# Side-chain changes in a minibinder against a DNA polymerase delta zinc-finger protein

Target, a Strongyloidea protein containing the C4-type zinc-finger domain of DNA polymerase delta (the sequence may cover only one domain): MVTCLGCKAVLKDQTRAVCDFCIKNGKLPEIYATRIANVNILERHFSRLWTECQNCAKTMHDKVSCAARDCPIFYMRQKVRGDLQEAHTALNRFGDSSW

Starting minibinder, 80 residues: DYYYDELKRYQNKALALLQRMLRRGGYSQDEKMEAVYIIKMIRKLLKIVKENGDDPEAIRYVDRERRRVYRLLADLLENN

A model of the two together, with the target as the first chain:
Amino acid sequence: MVTCLGCKAVLKDQTRAVCDFCIKNGKLPEIYATRIANVNILERHFSRLWTECQNCAKTMHDKVSCAARDCPIFYMRQKVRGDLQEAHTALNRFGDSSW
Amino acid sequence: DYYYDELKRYQNKALALLQRMLRRGGYSQDEKMEAVYIIKMIRKLLKIVKENGDDPEAIRYVDRERRRVYRLLADLLENN
């Protein structure tokens, strides 16, 4: 079920990001800014977790391959990665703004 | 790749401007939507760099369009 990113009302057109009411009330810039800011927060969090794993594995490379499931940082990395994917999915609903 | 960090920096500049407009009031809806448009353009270019960075024609498009977008942002910032 697809809802408006502004007011969470169920959308008739499930390809849209924001309902007509939010658009008519001029809420689009605020809604969009909130979604971009959320992506930025999650990206920073993921980057910090990634760096922590690089330090733990004592690797000088960008790639982290550790998958220790009994490690809290591994679990946190996986959760933040999932949240980031969801945040990008929500943001991509705004689509191409031309035509 | 070639333009990724630069485009990210400009996206952050445009977002900061939009957030300031939303906090301060006294900006028209057209100005706020211009900032939204600039961010959307930058994000489109970031997607192309990420997905088609190996394609020289795609990178030439990004180079041309990023210059246009940076000019739009500079104009918006100067009129702020």

The site centred on a target helix presenting P29, Y32, A33, I36 and A37, a largely nonpolar strip flanked by acidic E30 and E43, with target L91, F94 and G95 nearby. The starting binder met it with helices 1 and 2. All structures and binding outcomes described here came from computation, with no experimental measurement behind them.

## 1. R43L

With R43L, the candidate ranked far lower than the starting design. Binder R43, in helix 2, had rested against target I36 and L91. Leucine might seem suited to those nonpolar neighbours, but no reliable complex was predicted, suggesting that arginine's reach or charged tip mattered.

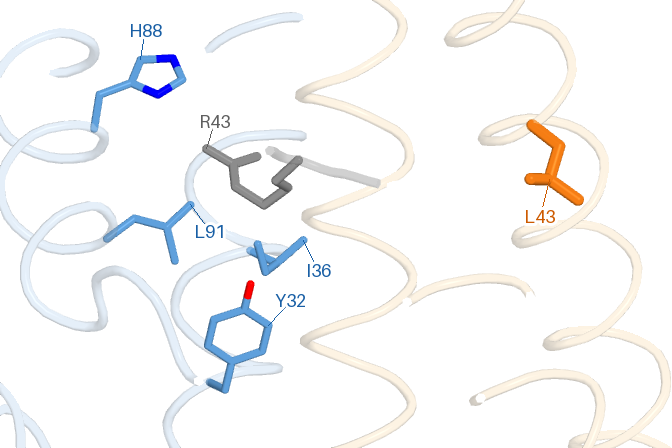
R43L overlaid on the earlier pose, with the old side chain gray, the new one orange and target Y32, I36, H88 and L91 blue. The close-ups each come from a single predicted structure, whose polar contacts are dashed; the discussion ignores those that don't recur across predictions.

## 2. Q29Y and R43L

Pairing Q29Y with R43L made the modelled interface deteriorate sharply. Binder Q29, in helix 2, had touched target G26 and P29 and hydrogen-bonded to the G26 backbone. The binder's placement was again uncertain, so tyrosine did not compensate for R43L.

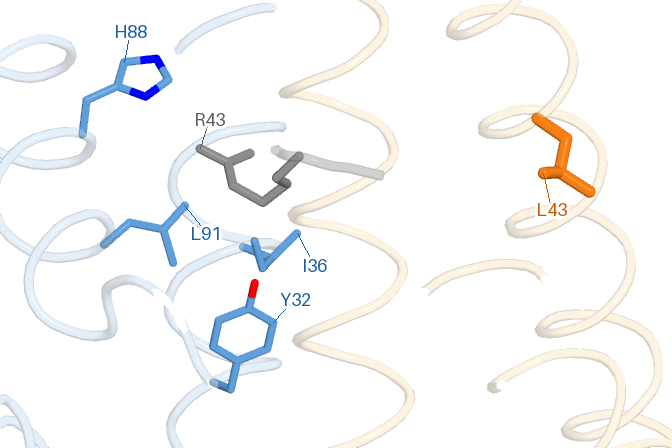
R43L from this pair, overlaid on the earlier pose near target Y32, I36, H88 and L91.

## 3. L15R

The L15R candidate ranked far lower. Binder L15, in helix 1, had covered target A33, I36 and A37. Arginine gave no dependable binding arrangement, plausibly because burying a charge against that nonpolar patch is costly.

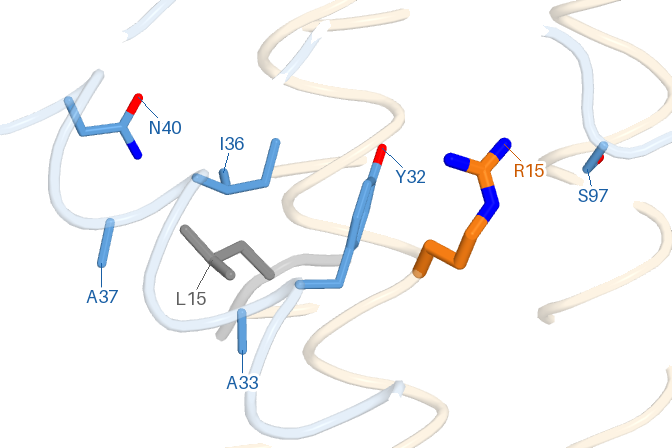
L15R overlaid on the earlier pose near target A33, I36, A37 and N40.

## 4. R43M

R43M caused a large deterioration in the modelled interface. Methionine, though long and flexible, failed to stand in for arginine beside target I36 and L91, and the binder could not be placed reliably. Together with R43L, this suggested a need for the charged, hydrogen-bonding group.

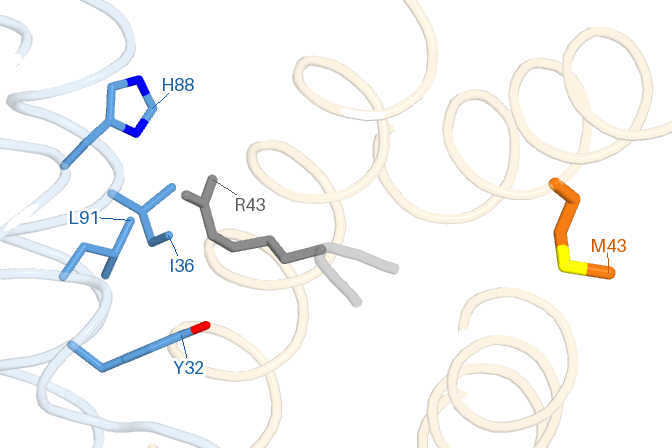
R43M overlaid on the earlier pose near target Y32, I36, H88 and L91.

## 5. L15I, Q29M, V36F and K40E

Together, L15I, Q29M, V36F and K40E ranked far lower. Binder I15 retained only target I36, while M29 lost the hydrogen bond to target G26. Binder F36 left target P29 and reached L28 and W99. Binder E40 hydrogen-bonded to target Y32 but gave up lysine's bonds to the F94 and G95 backbone, whose carbonyls would suit a donor better. New hydrogen bonds elsewhere did not compensate, and no single change could be blamed.

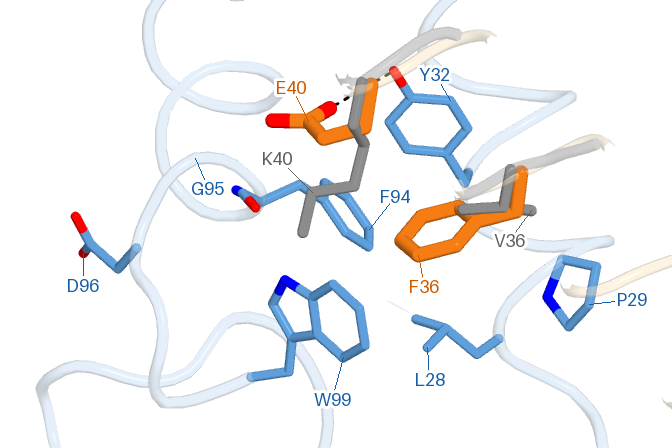
K40E and V36F among target L28, P29, Y32, F94, G95 and W99.

## 6. L15F

L15F left the ranking essentially unchanged and was not kept. Phenylalanine covered target A33, I36 and A37 as leucine had, although binder I39 lost contact with I36. The patch apparently tolerated a larger nonpolar group without rewarding it.

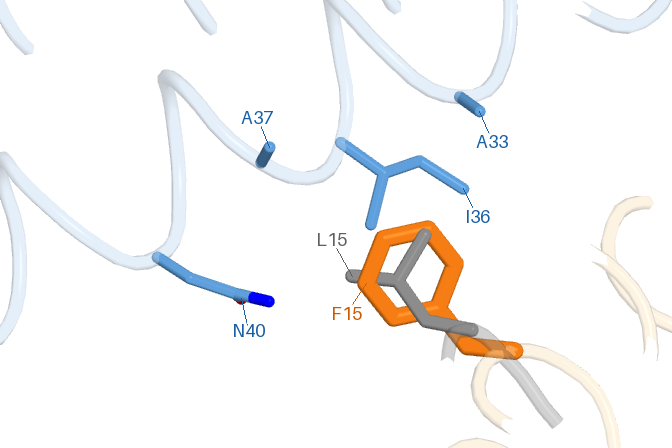
L15F beside target A33, I36, A37 and N40.

## 7. N12F and L18F

The helix 1 changes N12F and L18F ranked about level with the current lead and were set aside. Binder N12 had grazed target N40, and L18 had touched target A33, but neither ring found a stable partner. The binder shifted, gaining hydrogen bonds from R43 to target H88 and N92. These may have offset the loss of binder K8's salt bridge to target E43 and some of binder L15's packing.

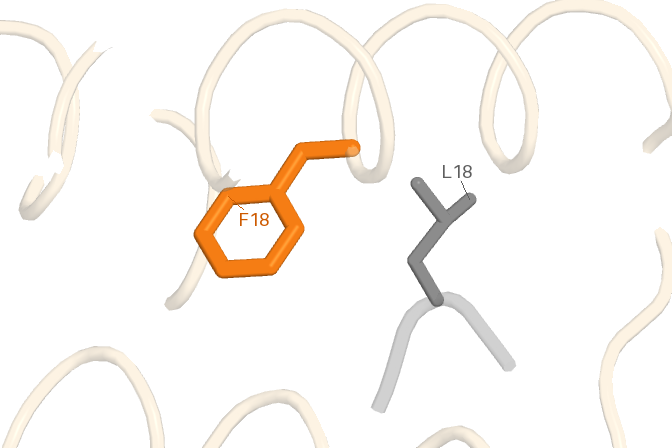
L18F with the old binder overlaid on the new pose and no target residue near enough to draw.

## 8. K8I, L15Y, V36F and M41K

The modelled interface deteriorated greatly with K8I, L15Y, V36F and M41K. Isoleucine could not preserve the salt bridge to target E43, and binder positions 15 and 36 gained bulky rings where they had faced the nonpolar strip. Binder M41 had made no lasting contact. Without a trustworthy complex, the cause remained unresolved.

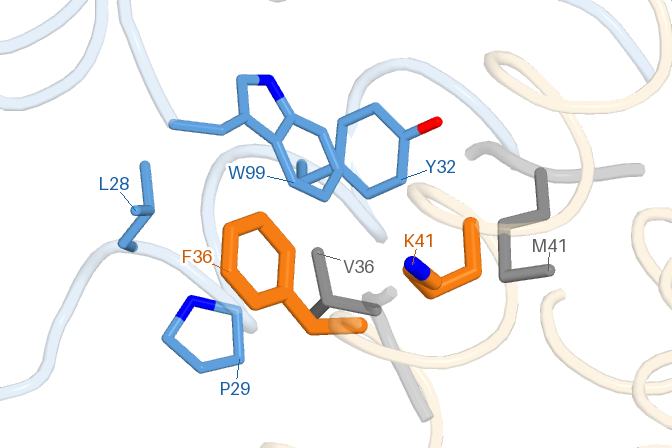
V36F and M41K, shown with target L28, P29, Y32 and W99.

## 9. D30E

D30E made no appreciable difference to the ranking, and the starting design remained the current lead. This helix 2 position kept its negative charge and had no consistent target contact with either side chain.

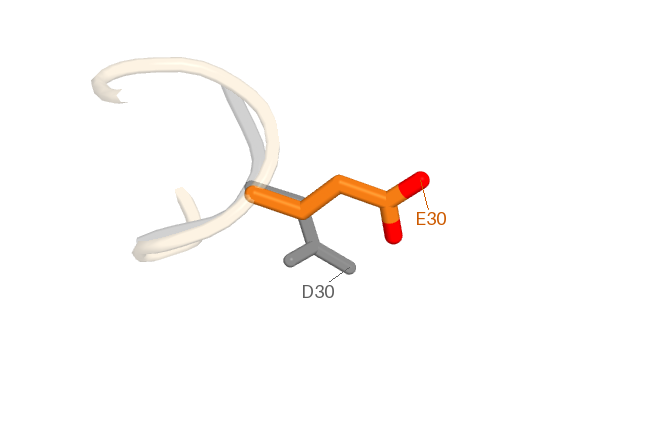
D30E, with no target residue near enough to draw.

## 10. K32M

With K32M, the modelled interface improved, and the candidate became the current lead. Methionine lay against target P29 as lysine had, perhaps suiting the nonpolar ring better for lack of a charge. The binder also shifted and engaged helix 3: its R66 formed a salt bridge with target E43, and its Y70 met target I36 and V39. In helix 1, K8 lost its salt bridge and L15 left target A33 and I36. The gain may have owed as much to this rearrangement as to the local contact.

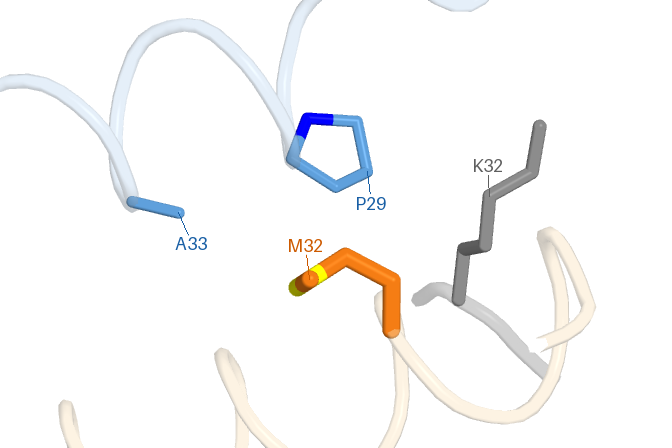
K32M beside target P29 and A33.

## 11. M33I and K40R

Combining M33I and K40R left the ranking about where it was, and neither was retained. Binder I33 kept target P29 but lost W99. Binder R40 preserved lysine's contacts with target Y32, G95 and W99 and added a hydrogen bond to the F94 backbone. Gains and losses may have cancelled.

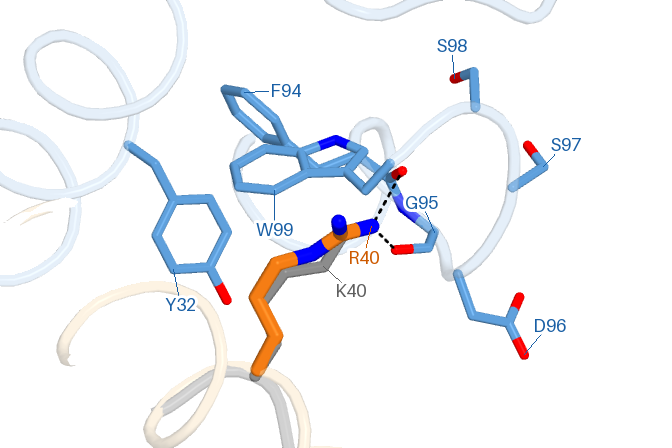
K40R among target Y32, F94, G95, D96 and W99.

## 12. R67L and Y70D

The candidate carrying R67L and Y70D ranked far lower. In helix 3, binder R67 had leaned on target E43, and Y70 had covered target I36 and V39. No credible placement emerged. Putting a short carboxylate against nonpolar residues was a plausible cause, although R67L may have contributed.

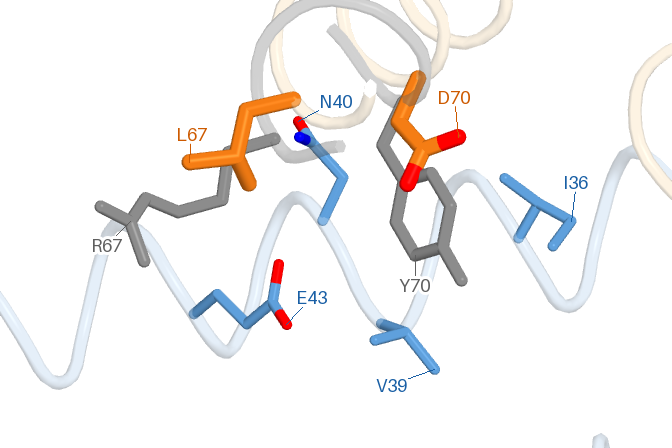
Y70D and R67L near target I36, V39, N40 and E43.

## 13. Y37E

Y37E ranked on a par with the current lead and was not adopted. Tyrosine at this helix 2 position had lacked a stable partner, and glutamate only brushed target W99, so little was lost or gained.

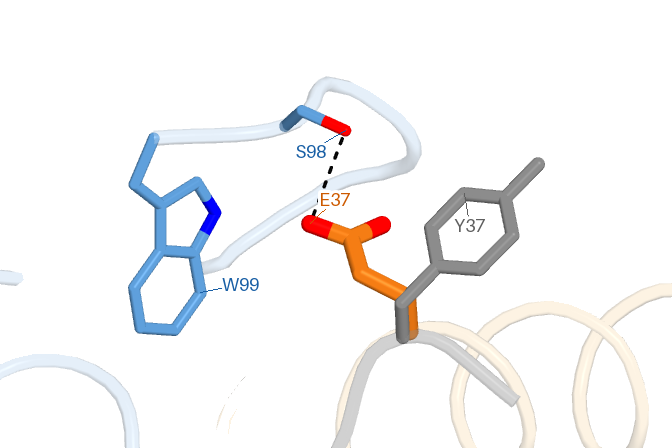
Y37E near target S98 and W99.

## 14. L73I

After L73I the modelled interface was about as good as before, and the current lead stood. Both isomers contacted target A33 and I36 from helix 3. Binder R71 and L77 newly touched target N40 and T34, respectively, without evident benefit.

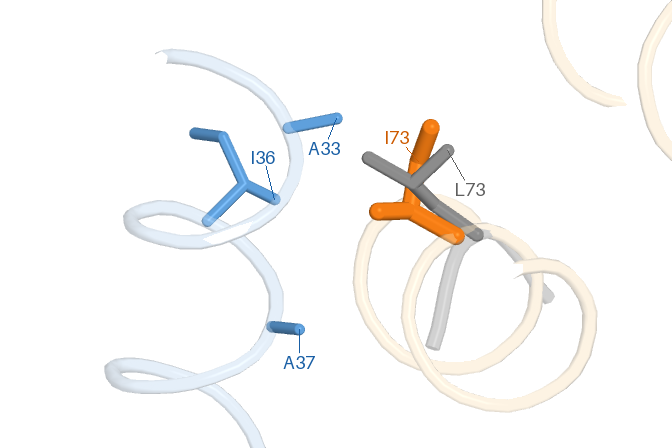
L73I beside target A33, I36 and A37.

## 15. V36T, K40L, R66Y and L77F

V36T, K40L, R66Y and L77F together made the modelled interface deteriorate severely. Threonine added polarity where valine had met target P29, Y32 and W99. Leucine could not reproduce lysine's hydrogen bond to target G95, nor tyrosine the salt bridge to target E43, and phenylalanine added bulk near target A33. The predicted arrangement was unreliable, and any of these could have contributed.

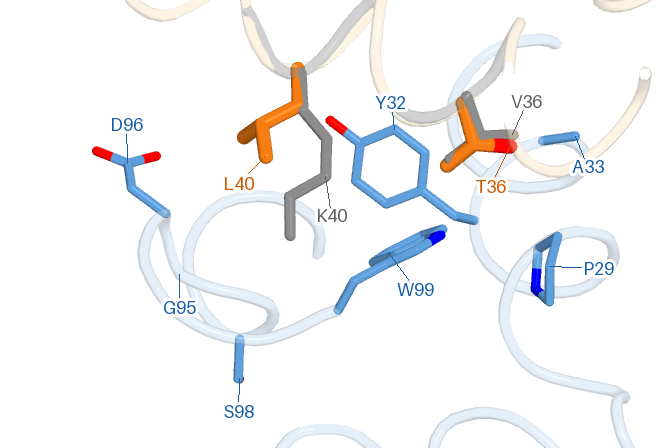
K40L and V36T overlaid on the earlier pose near target P29, Y32, G95 and W99.

## 16. Q29R, M41K, L73I and L77K

The combination of Q29R, M41K, L73I and L77K ranked higher and became the current lead. Binder K77 traded leucine's contact with target A33 for a salt bridge to E30 and a hydrogen bond to T34. Binder R29 settled against target G26, which glutamine had only skimmed, and binder I73 added target A37. Binder K41 stayed out of contact. L73I alone had been neutral, so the new polar pairings offered a plausible explanation, though L77K was never tested alone.

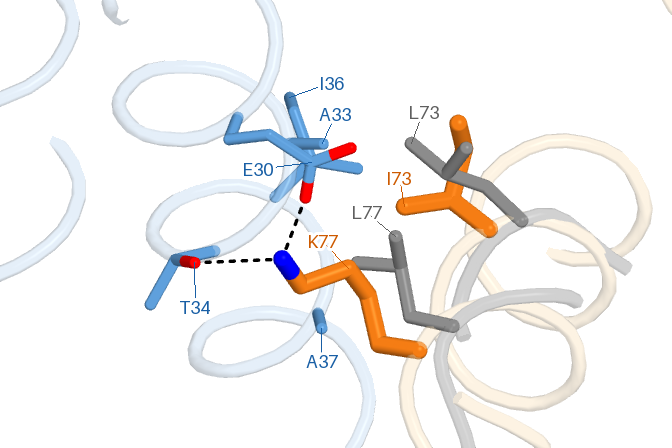
L77K and L73I beside target E30, A33, T34, I36 and A37.

## 17. Y37R and K47R

Y37R with K47R improved the modelled interface, and both helix 2 changes were kept. Binder R37 lay against target W99, which tyrosine had scarcely reached. Binder R47 formed a salt bridge with target D96, where lysine had lacked a steady partner, while binder K40 lost its hydrogen bond to target G95. Arginine suits both aromatic rings and carboxylates, so either change may have helped.

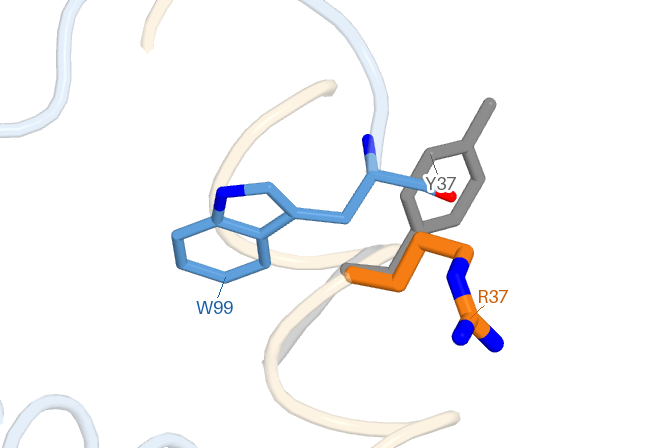
Y37R beside target W99.

## The final design and the target's preferences

Candidate 17 was the best overall and ranked far higher than the start, with a confidently predicted interface. It carried Q29R, K32M, Y37R, M41K, K47R, L73I and L77K.

Final sequence: DYYYDELKRYQNKALALLQRMLRRGGYSRDEMMEAVRIIKKIRKLLRIVKENGDDPEAIRYVDRERRRVYRLIADLKENN

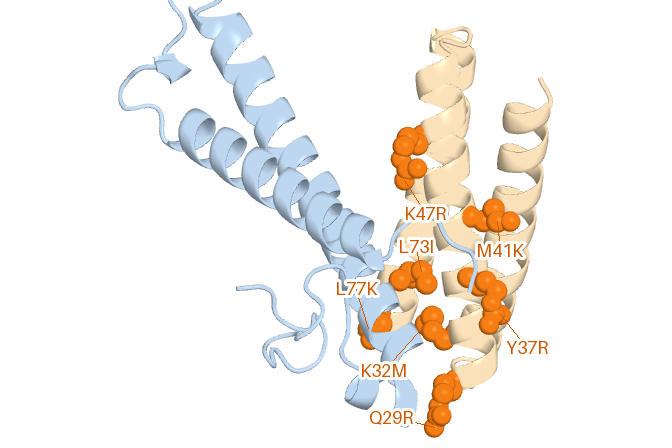
The final complex, with the target pale blue, the binder pale orange and side chains that differ from the start as orange spheres.

The predictions favored a nonpolar centre built from helices 2 and 3. Binder M32, M33 and V36 surrounded target P29, while binder I39, Y70 and I73 covered target I36. Around this centre they favored long, positively charged side chains: binder K77, R66 and R47 paired with target E30, E43 and D96, respectively. Binder R37 met target W99, binder K40 hydrogen-bonded to the backbone of target F94 and S97, and binder R43 hydrogen-bonded to target H88 and N92.

The clearest changes to avoid, both seen in the starting design, were nonpolar replacement of binder R43 and arginine at position 15, facing the nonpolar strip. Combined changes argued more tentatively against acidic residues at binder positions 40 and 70, and against replacing V36. Added aromatic bulk brought no predicted gain in any candidate that carried it.